The starting design is an 81-residue minibinder that lays two helices across its target, an Hpt domain-containing protein from Pseudodesulfovibrio.

Target sequence: MTRDLFDDKQFLASIAYDDELAVELIDAFLEDAPRRVRDLDAALEAGRAETAAKLSHSLKGMCGVVRSDSLSRLALEMEYAGREGRLDALREKFVRFTDALDQVAGLMTAFKREH

Starting sequence: NEEEEEILRRARRRLRRSIRNARFFLRAARRLARRAGNNPDVRRQAEILIDAADEQLDVAEDDVPLAIEEIEELRRRRRRQ

Structure prediction before any mutation:
């Protein structure tokens, strides 16, 4: 469950235990993911399903870099909902995504204190 | 027009950020490729970073066209009033 949010052991292994790179990647994620979330929220308000799908795809990639299975799966579901024009379904998953992102941010902040 | 200028400034900031992220992800991928050897998980991570960089560039490609579309919609609304 928590490991699905942010698998810090898998993340470190994937980058050859490079602590400096780990902190740089997490800093980039913590800065940029909220901005993409705001862009996605604006796209949903504007009814721009294709834009929302592209932003979801970008979020999926960012979540994969930092090994968050929960965020990656939600972002993928959001992407498909957007490609199908199902904005209500996308909005529902987006709410869960932002809730999970808050939790991931906490785990990543704790990770940075230890590395 | 101040409103139009703000739309362009926001798009420029988003564009610059996407490009900076893509460059960072590519540098990270190169760093990992040099260290991966036969480790398949590290090789996969380098590939994930390259894909993430490409996705940042895909978003960047839309930043200016979407801003232009927003400005054109603004101008159409003004003409109808």
């Amino acid at each position: 469950m928590t490991r699905d949010l942010f698998d810090d052991k898998q993340f470190l292994a994937s980058i050859a235990y490079d602590d400096e790179l780990a902190v740089e990647l997490i800093d980039a994620f913590l800065e940029d993911a909220p901005r993409r979330v705001r862009d996605l929220d604006a796209a949903l308000e504007a009814g721009r399903a294709e834009t929302a799908a592209k932003l979801s795809h970008s979020l999926k990639g960012m979540c994969g870099v930092v090994r968050s299975d929960s965020l990656s799966r939600l972002a993928l579901e959001m992407e498909y909902a957007g490609r199908e024009g199902r904005l209500d379904a996308l909005r529902e998953k987006f709410v869960r995504f932002t809730d999970a992102l808050d939790q991931v941010a906490g785990l990543m902040t704790a990770f940075k204190r230890e590395h | 027009n101040e409103e139009e200028e703000e739309i362009l400034r926001r798009a420029r900031r988003r564009l610059r950020r996407s490009i900076r992220n893509a460059r960072f992800f590519l540098r990270a991928a190169r760093r990992l490729a040099r260290r991966a050897g036969n480790n398949p998980d590290v090789r996969r991570q380098a590939e994930i970073l390259i894909d993430a960089a490409d996705e940042q560039l895909d978003v960047a490609e839309d930043d200016v066209p979407l801003a232009i579309e927003e400005i054109e919609e603004l101008r159409r609304r003004r003409r109808r009033q």

The first helix sets nonpolar side chains against target I15, L21, L25 and A28, flanked by arginines that pair with target acids. The second runs from target S14 and V65 past H57 to K54. All structures and binding outcomes here come from computation, not experiment. Residues belong to the binder unless assigned to the target. Each design modifies the working design, initially the starting sequence, and replaces it only if predicted to bind better.

Design 1 combines F25H and R31M. F25 rests on target L25, and R31 forms salt bridges with target D18 and E20. Compared with the working design, it shows a large loss of predicted affinity. No reliable pose emerges, so new contacts are unknown. Either a polar ring against leucine or the missing positive charge could be responsible.

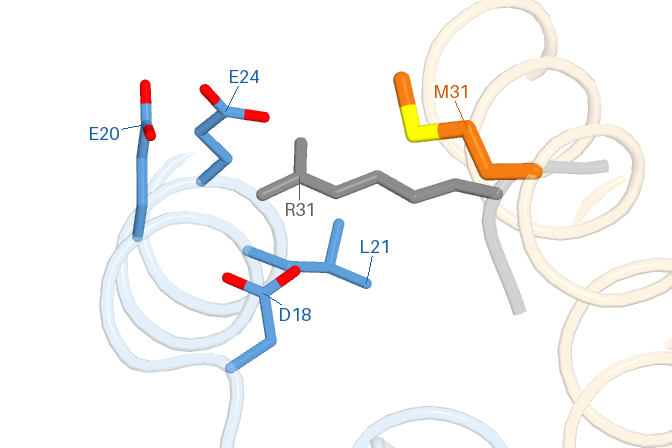
R31M, overlaid on the earlier pose near target D18, E20, L21 and E24, with the old side chain gray, the new one orange and target residues blue. Each close-up shows one of several predicted models, with close polar atoms joined by dashes; the discussion ignores those that don't recur across predictions.

Design 2 makes F24M, Q45Y, L49E and V59Y. F24 covers target L21, E24, L25 and A28. Q45 lies against target S14 and I15 and hydrogen-bonds to target R67 and the V65 backbone. L49 touches target V65, and V59 target R36 and L55. After these changes, the binder is predicted to bind far more loosely. The pose shifts, leaving M24 with only target A28 and Y45 with only target S14. E49 turns to target R67, while Y59 adds target S58. Losing both the hydrogen bonds and the nonpolar contact around target V65 may outweigh these additions.

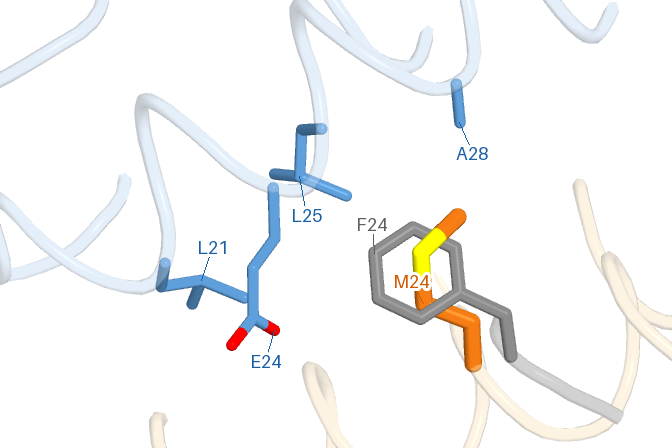
F24M beside target L21, E24, L25 and A28.

Design 3 carries R14K, F24L, R35K and V42L. R14 grazes target D39, F24 covers the patch around target L25, R35 pairs with target D18, and V42 meets target A16. The changes leave predicted binding neither tighter nor looser. K14 gains a salt bridge to target D39, K35 and L42 keep their partners, and L24 retains only target E24 and L25. Small gains and losses may cancel.

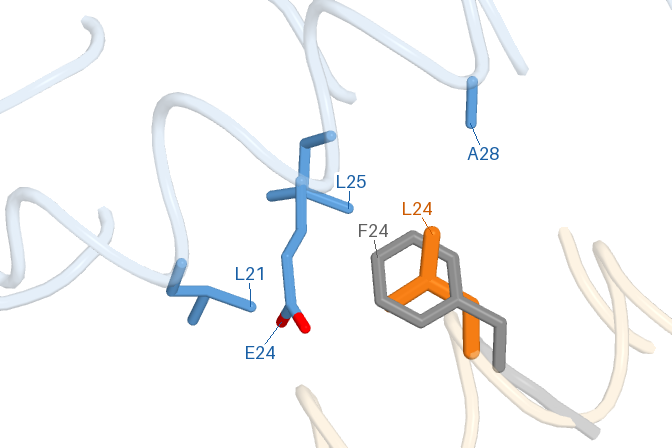
F24L beside target L21, E24, L25 and A28.

Design 4 introduces R31Q and Q45E, at the arginine bridging target D18 and E20 and the glutamine bonded to target R67 and the V65 backbone. With both in place, predicted binding is much weaker. Q31 only brushes target L21. E45 forms a salt bridge with target R67 but loses the backbone bond, as expected of a carboxylate with no hydrogen to donate. One new ion pair apparently cannot offset the losses at both sites.

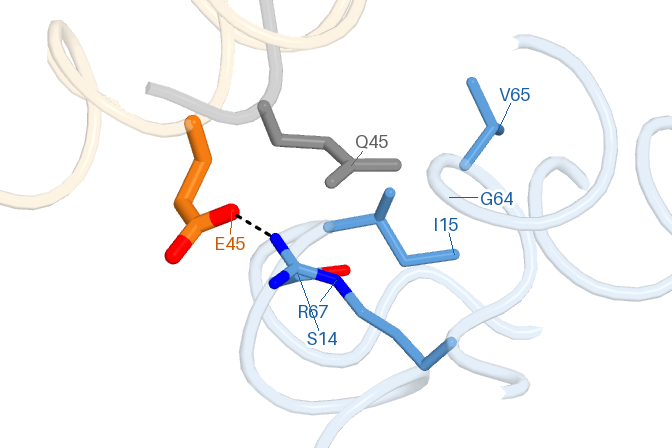
Q45E among target S14, I15, G64, V65 and R67.

Design 5 combines R17K, F24Y, R35S and V42I. R17 lies against target D32 and R35, pairing with the former. F24 covers the target L25 patch, binder R35 pairs with target D18, and V42 touches target A16. In the model, this variant looks like a large step backward. Y24 hydrogen-bonds to target E24 but leaves target L21 and A28, and I42 keeps its contact. K17 and S35 form no salt bridges, and N21 loses its hydrogen bond to target D32, so a thinner polar network is a plausible cause.

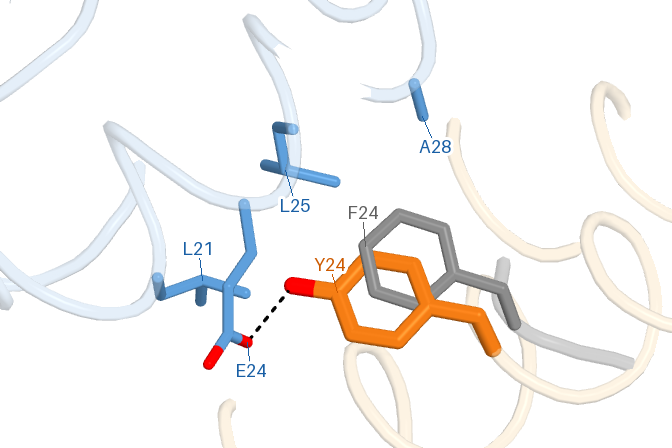
F24Y beside target L21, E24, L25 and A28.

Design 6 makes R20A, D41E, D62L and L74I. R20 skims target E31, D41 contacts target S14 and R67, D62 pairs with target K54, and L74 has no steady partner. Against the working design, predicted affinity is essentially unchanged. E41 preserves both contacts, L62 lies against target K54 without the salt bridge, and A20 and I74 have no lasting contacts. That bridge seems dispensable, perhaps because leucine can rest on the lysine's hydrocarbon stem.

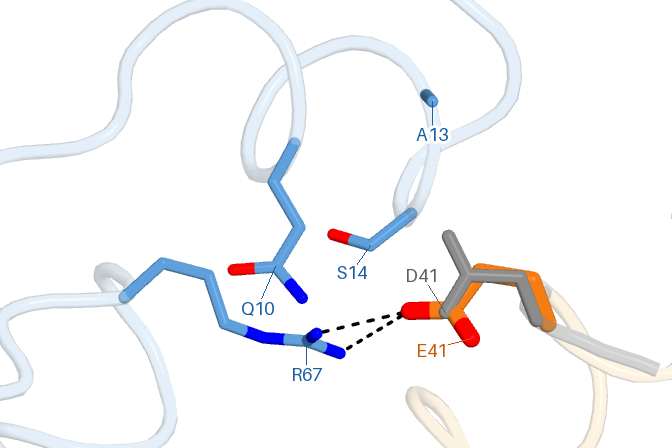
D41E near target Q10, A13, S14 and R67.

Design 7 pairs F24M, at the target L25 patch, with L49I, at the leucine touching target V65. Afterward, the binder is expected to bind as before. M24 holds target E24 and L25, and I49 stays on target V65. Both sites seem to accept another nonpolar residue, so F24M alone is unlikely to explain design 2.

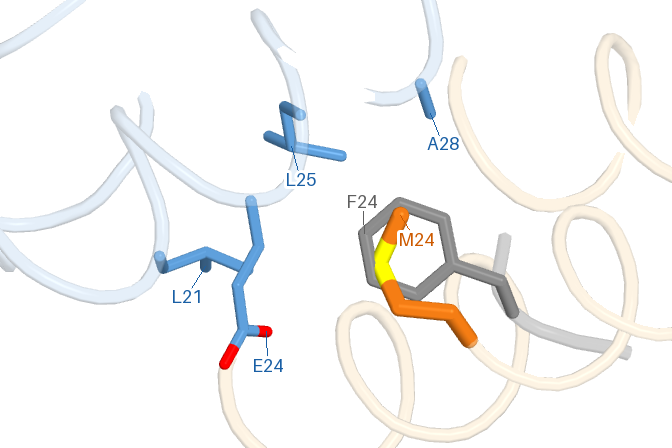
F24M beside target L21, E24, L25 and A28.

Design 8 carries L32F and L66R. L32 nestles against target I15 and L21, while L66 lightly touches target R48 and T51. The pair makes the binder far looser in the prediction. No dependable pose is found. Phenylalanine may crowd the leucine's site, or the new arginine may repel target R48.

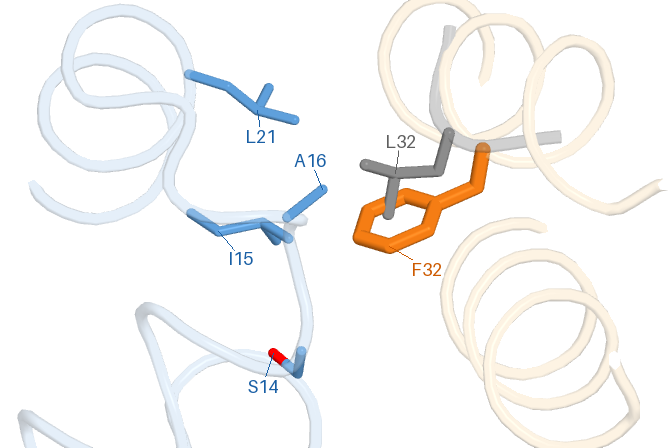
L32F near target S14, I15, A16 and L21.

Design 9 introduces R14K and E55D. R14 grazes target D39, and E55 lies against target H57 and hydrogen-bonds to it. With these in place, predicted binding is stronger, and this becomes the working design. K14 forms a salt bridge with target D39, while D55 keeps the histidine bond and adds target S58. Elsewhere, F25 reaches target M62, V59 target K54, and L66 target R48. The shorter acid may let the helix settle closer. R14K also appeared in design 3 without net benefit, so its own share is uncertain.

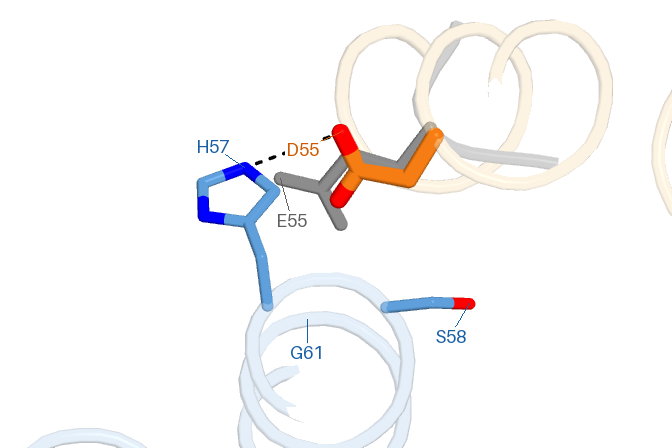
E55D beside target H57, S58 and G61.

Design 10 combines R31S, D41Y, A52Q and E73S. R31 bridges target D18 and E20, and E73 now pairs with target R48. D41 only skims target S14 and R67, as A52 does target G61 and V65. This variant looks like a major setback in the model. S31 hydrogen-bonds to target E24, Y41 rests on target S14, Q52 remains marginal, and S73 loses contact. The missing salt bridges are a likely cause, and R31 has again been replaced in a design that fares badly.

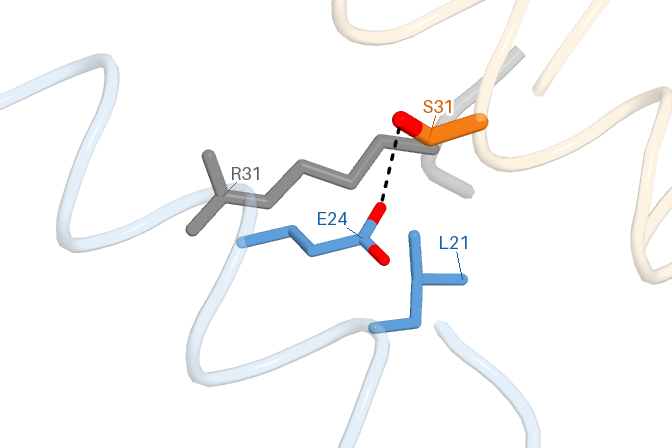
R31S near target L21 and E24, with the old binder overlaid on the new pose.

Design 11 makes R17K, L49R, A52V and D58P. R17 now pairs with target E31 and lies against target R35. L49 touches target V65, A52 skims target G61 and V65, and D58 has a backbone hydrogen bond with target K54. Relative to the working design, predicted affinity falls sharply. There is no trustworthy pose to inspect. Proline could disrupt the second helix, and arginine is a poor match for a valine surface.

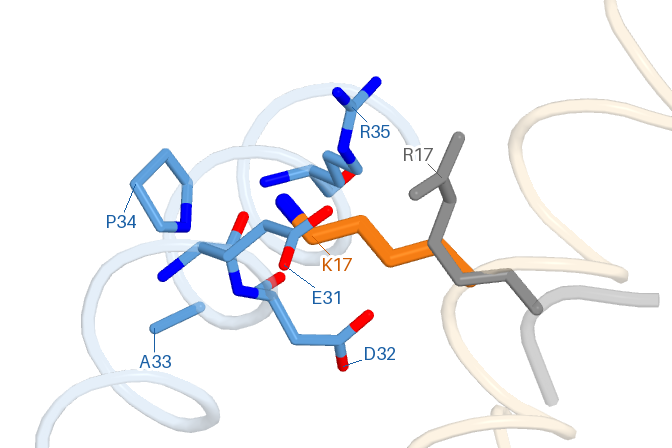
R17K, overlaid on the earlier pose near target E31, D32 and R35.

Design 12 carries I7V, N21L, D51N and D63H. N21 hydrogen-bonds to target D32, and the other three have no steady target contact. After these changes, the binder is predicted to bind tighter, and all four enter the working design. L21 lies against target D32 and M62, H63 brushes target R36 and D39, and V7 and N51 still have no partner. Extending the nonpolar contact over the methionine is a plausible reason, although N21L is not isolated and removing two acids could also matter.

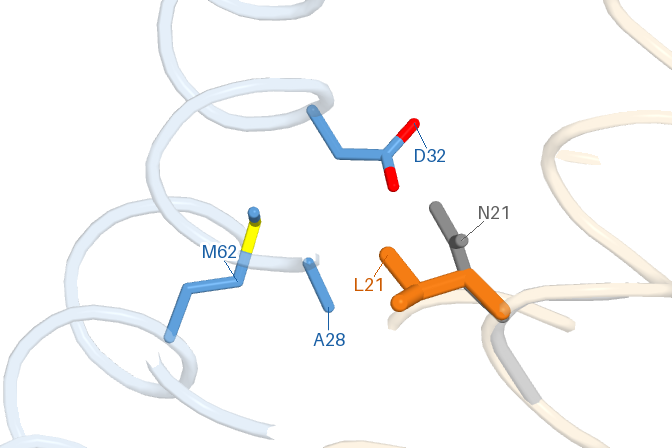
N21L beside target A28, D32 and M62.

Design 13 introduces R17Q and D62L. R17 rests on target R35 despite their like charges, and D62 pairs with target K54. The changes make the binder neither tighter nor looser in the prediction. Q17 keeps the contact without the repulsion, and L62 touches target K54 and L55. Losses elsewhere, including the bond from S18 to target R36, may offset any benefit.

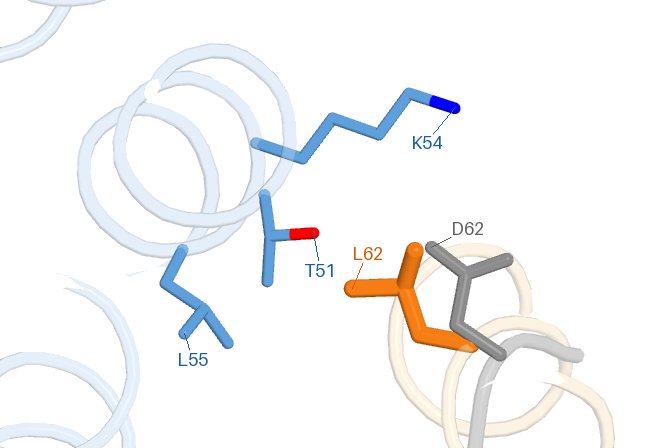
D62L beside target T51, K54 and L55.

Design 14 combines F24K, R31K, D55N and V59E. F24 covers target E24, L25 and A28, and R31 bridges target D18 and E20. D55 contacts target H57 and S58, and V59 target R36, K54 and L55. With all four in place, predicted binding is weaker. K24 only grazes target A28, K31 reaches only target D18, and N55 keeps just the histidine bond. E59 pairs with target R36 and bonds to target S58, but these polar links apparently do not repay the lost packing and salt bridge.

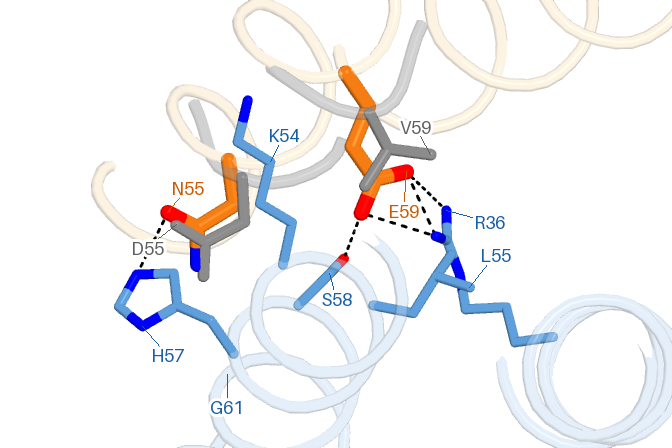
V59E and D55N near target R36, K54, L55, H57 and S58.

Design 15 makes E6R, I19F, F24L and R44E. Only F24 has steady contacts, with target E24, L25 and A28. In the model, the variant looks like an even trade. L24 keeps target E24 and L25, and the other three remain outside the interface. As in design 3, the site does not appear to require an aromatic ring.

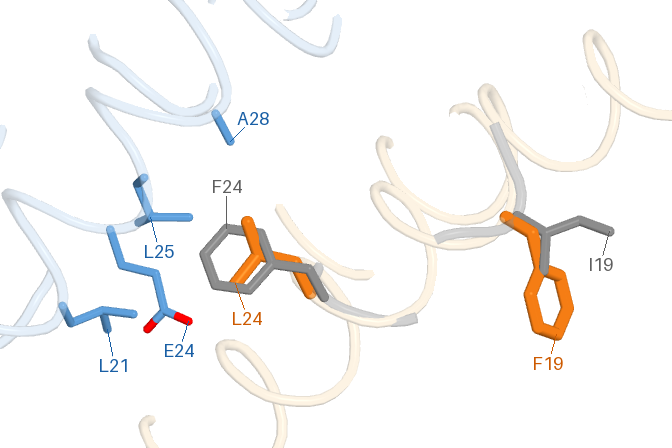
F24L and I19F, with target L21, E24, L25 and A28.

Design 16 pairs L32M with Q45R. L32 sits against target I15 and L21, and Q45 touches target S14 and I15 while bonding to target R67 and the V65 backbone. Compared with the working design, it loses predicted affinity. M32 keeps both partners. R45 hydrogen-bonds to target S14 and the G64 and V65 backbone, but leaves target I15 and brings positive charge close to target R67. Repulsion may cancel the extra bonds, though the more flexible methionine could contribute.

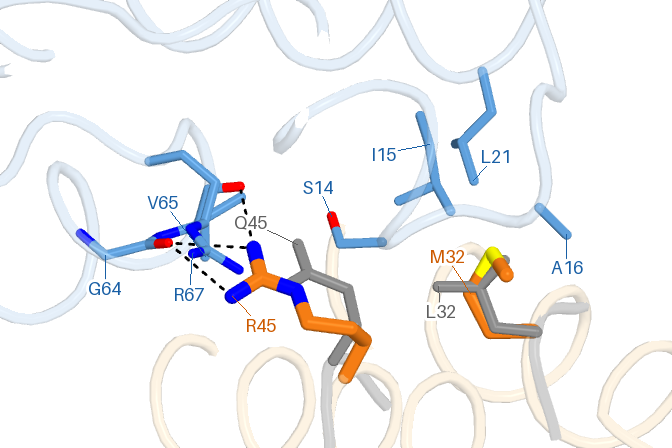
Q45R and L32M near target S14, I15, L21, G64, V65 and R67.

Design 17 carries V42L, Q56E, D62L and L74I. V42 touches target A16, Q56 hydrogen-bonds to target R36 and S58, D62 pairs with target K54, and L74 has no steady partner. After these changes, the binder is expected to bind as before. L42 adds target I15, E56 forms a salt bridge with target R36, L62 spreads over target T51, K54 and L55, and I74 stays clear. However, L21 and F25 both lose target M62, which may erase those gains.

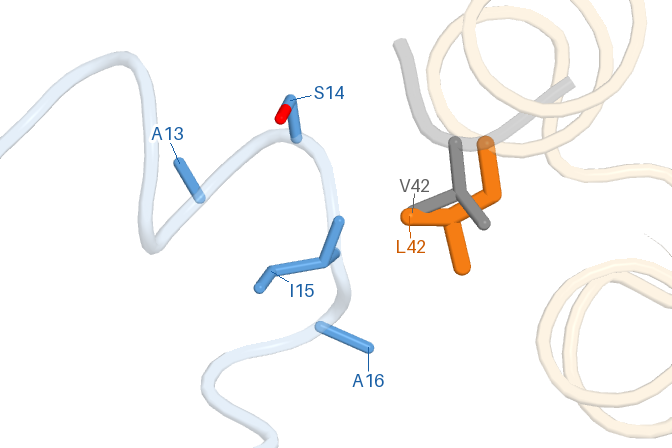
V42L beside target A13, S14, I15 and A16.

The best design overall is design 12, which carries I7V, R14K, N21L, D51N, E55D and D63H. It has a confidently modelled interface and is predicted to bind more tightly than the start.

Final sequence: NEEEEEVLRRARRKLRRSIRLARFFLRAARRLARRAGNNPDVRRQAEILINAADDQLDVAEDHVPLAIEEIEELRRRRRRQ

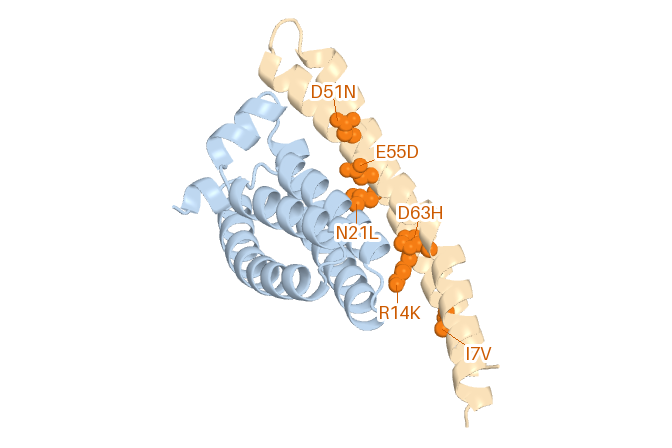
The final complex, with the target pale blue, the binder pale orange and side chains that differ from the start as orange spheres.

For this target, the predictions favor a nonpolar core: L21 and F25 against target M62, F24 on target L25, L32 on target I15 and L21, I48 and L49 on target V65, and V59 on target L55. Leucine or methionine can serve at 24, and isoleucine at 49. Around that core they favor R31 to span target D18 and E20, a positive residue at 35 for target D18, K14 for target D39, and D55 for target H57. Glutamine suits position 45, where it can bond to both target R67 and the V65 backbone. Position 62 accepts aspartate or leucine.

The predictions argue against replacing R31, L32 or Q45, placing charge at 24, 49 or 59, and putting proline within the second helix. Because every design changes several residues together, these preferences are inferences, best supported where the same pattern recurs.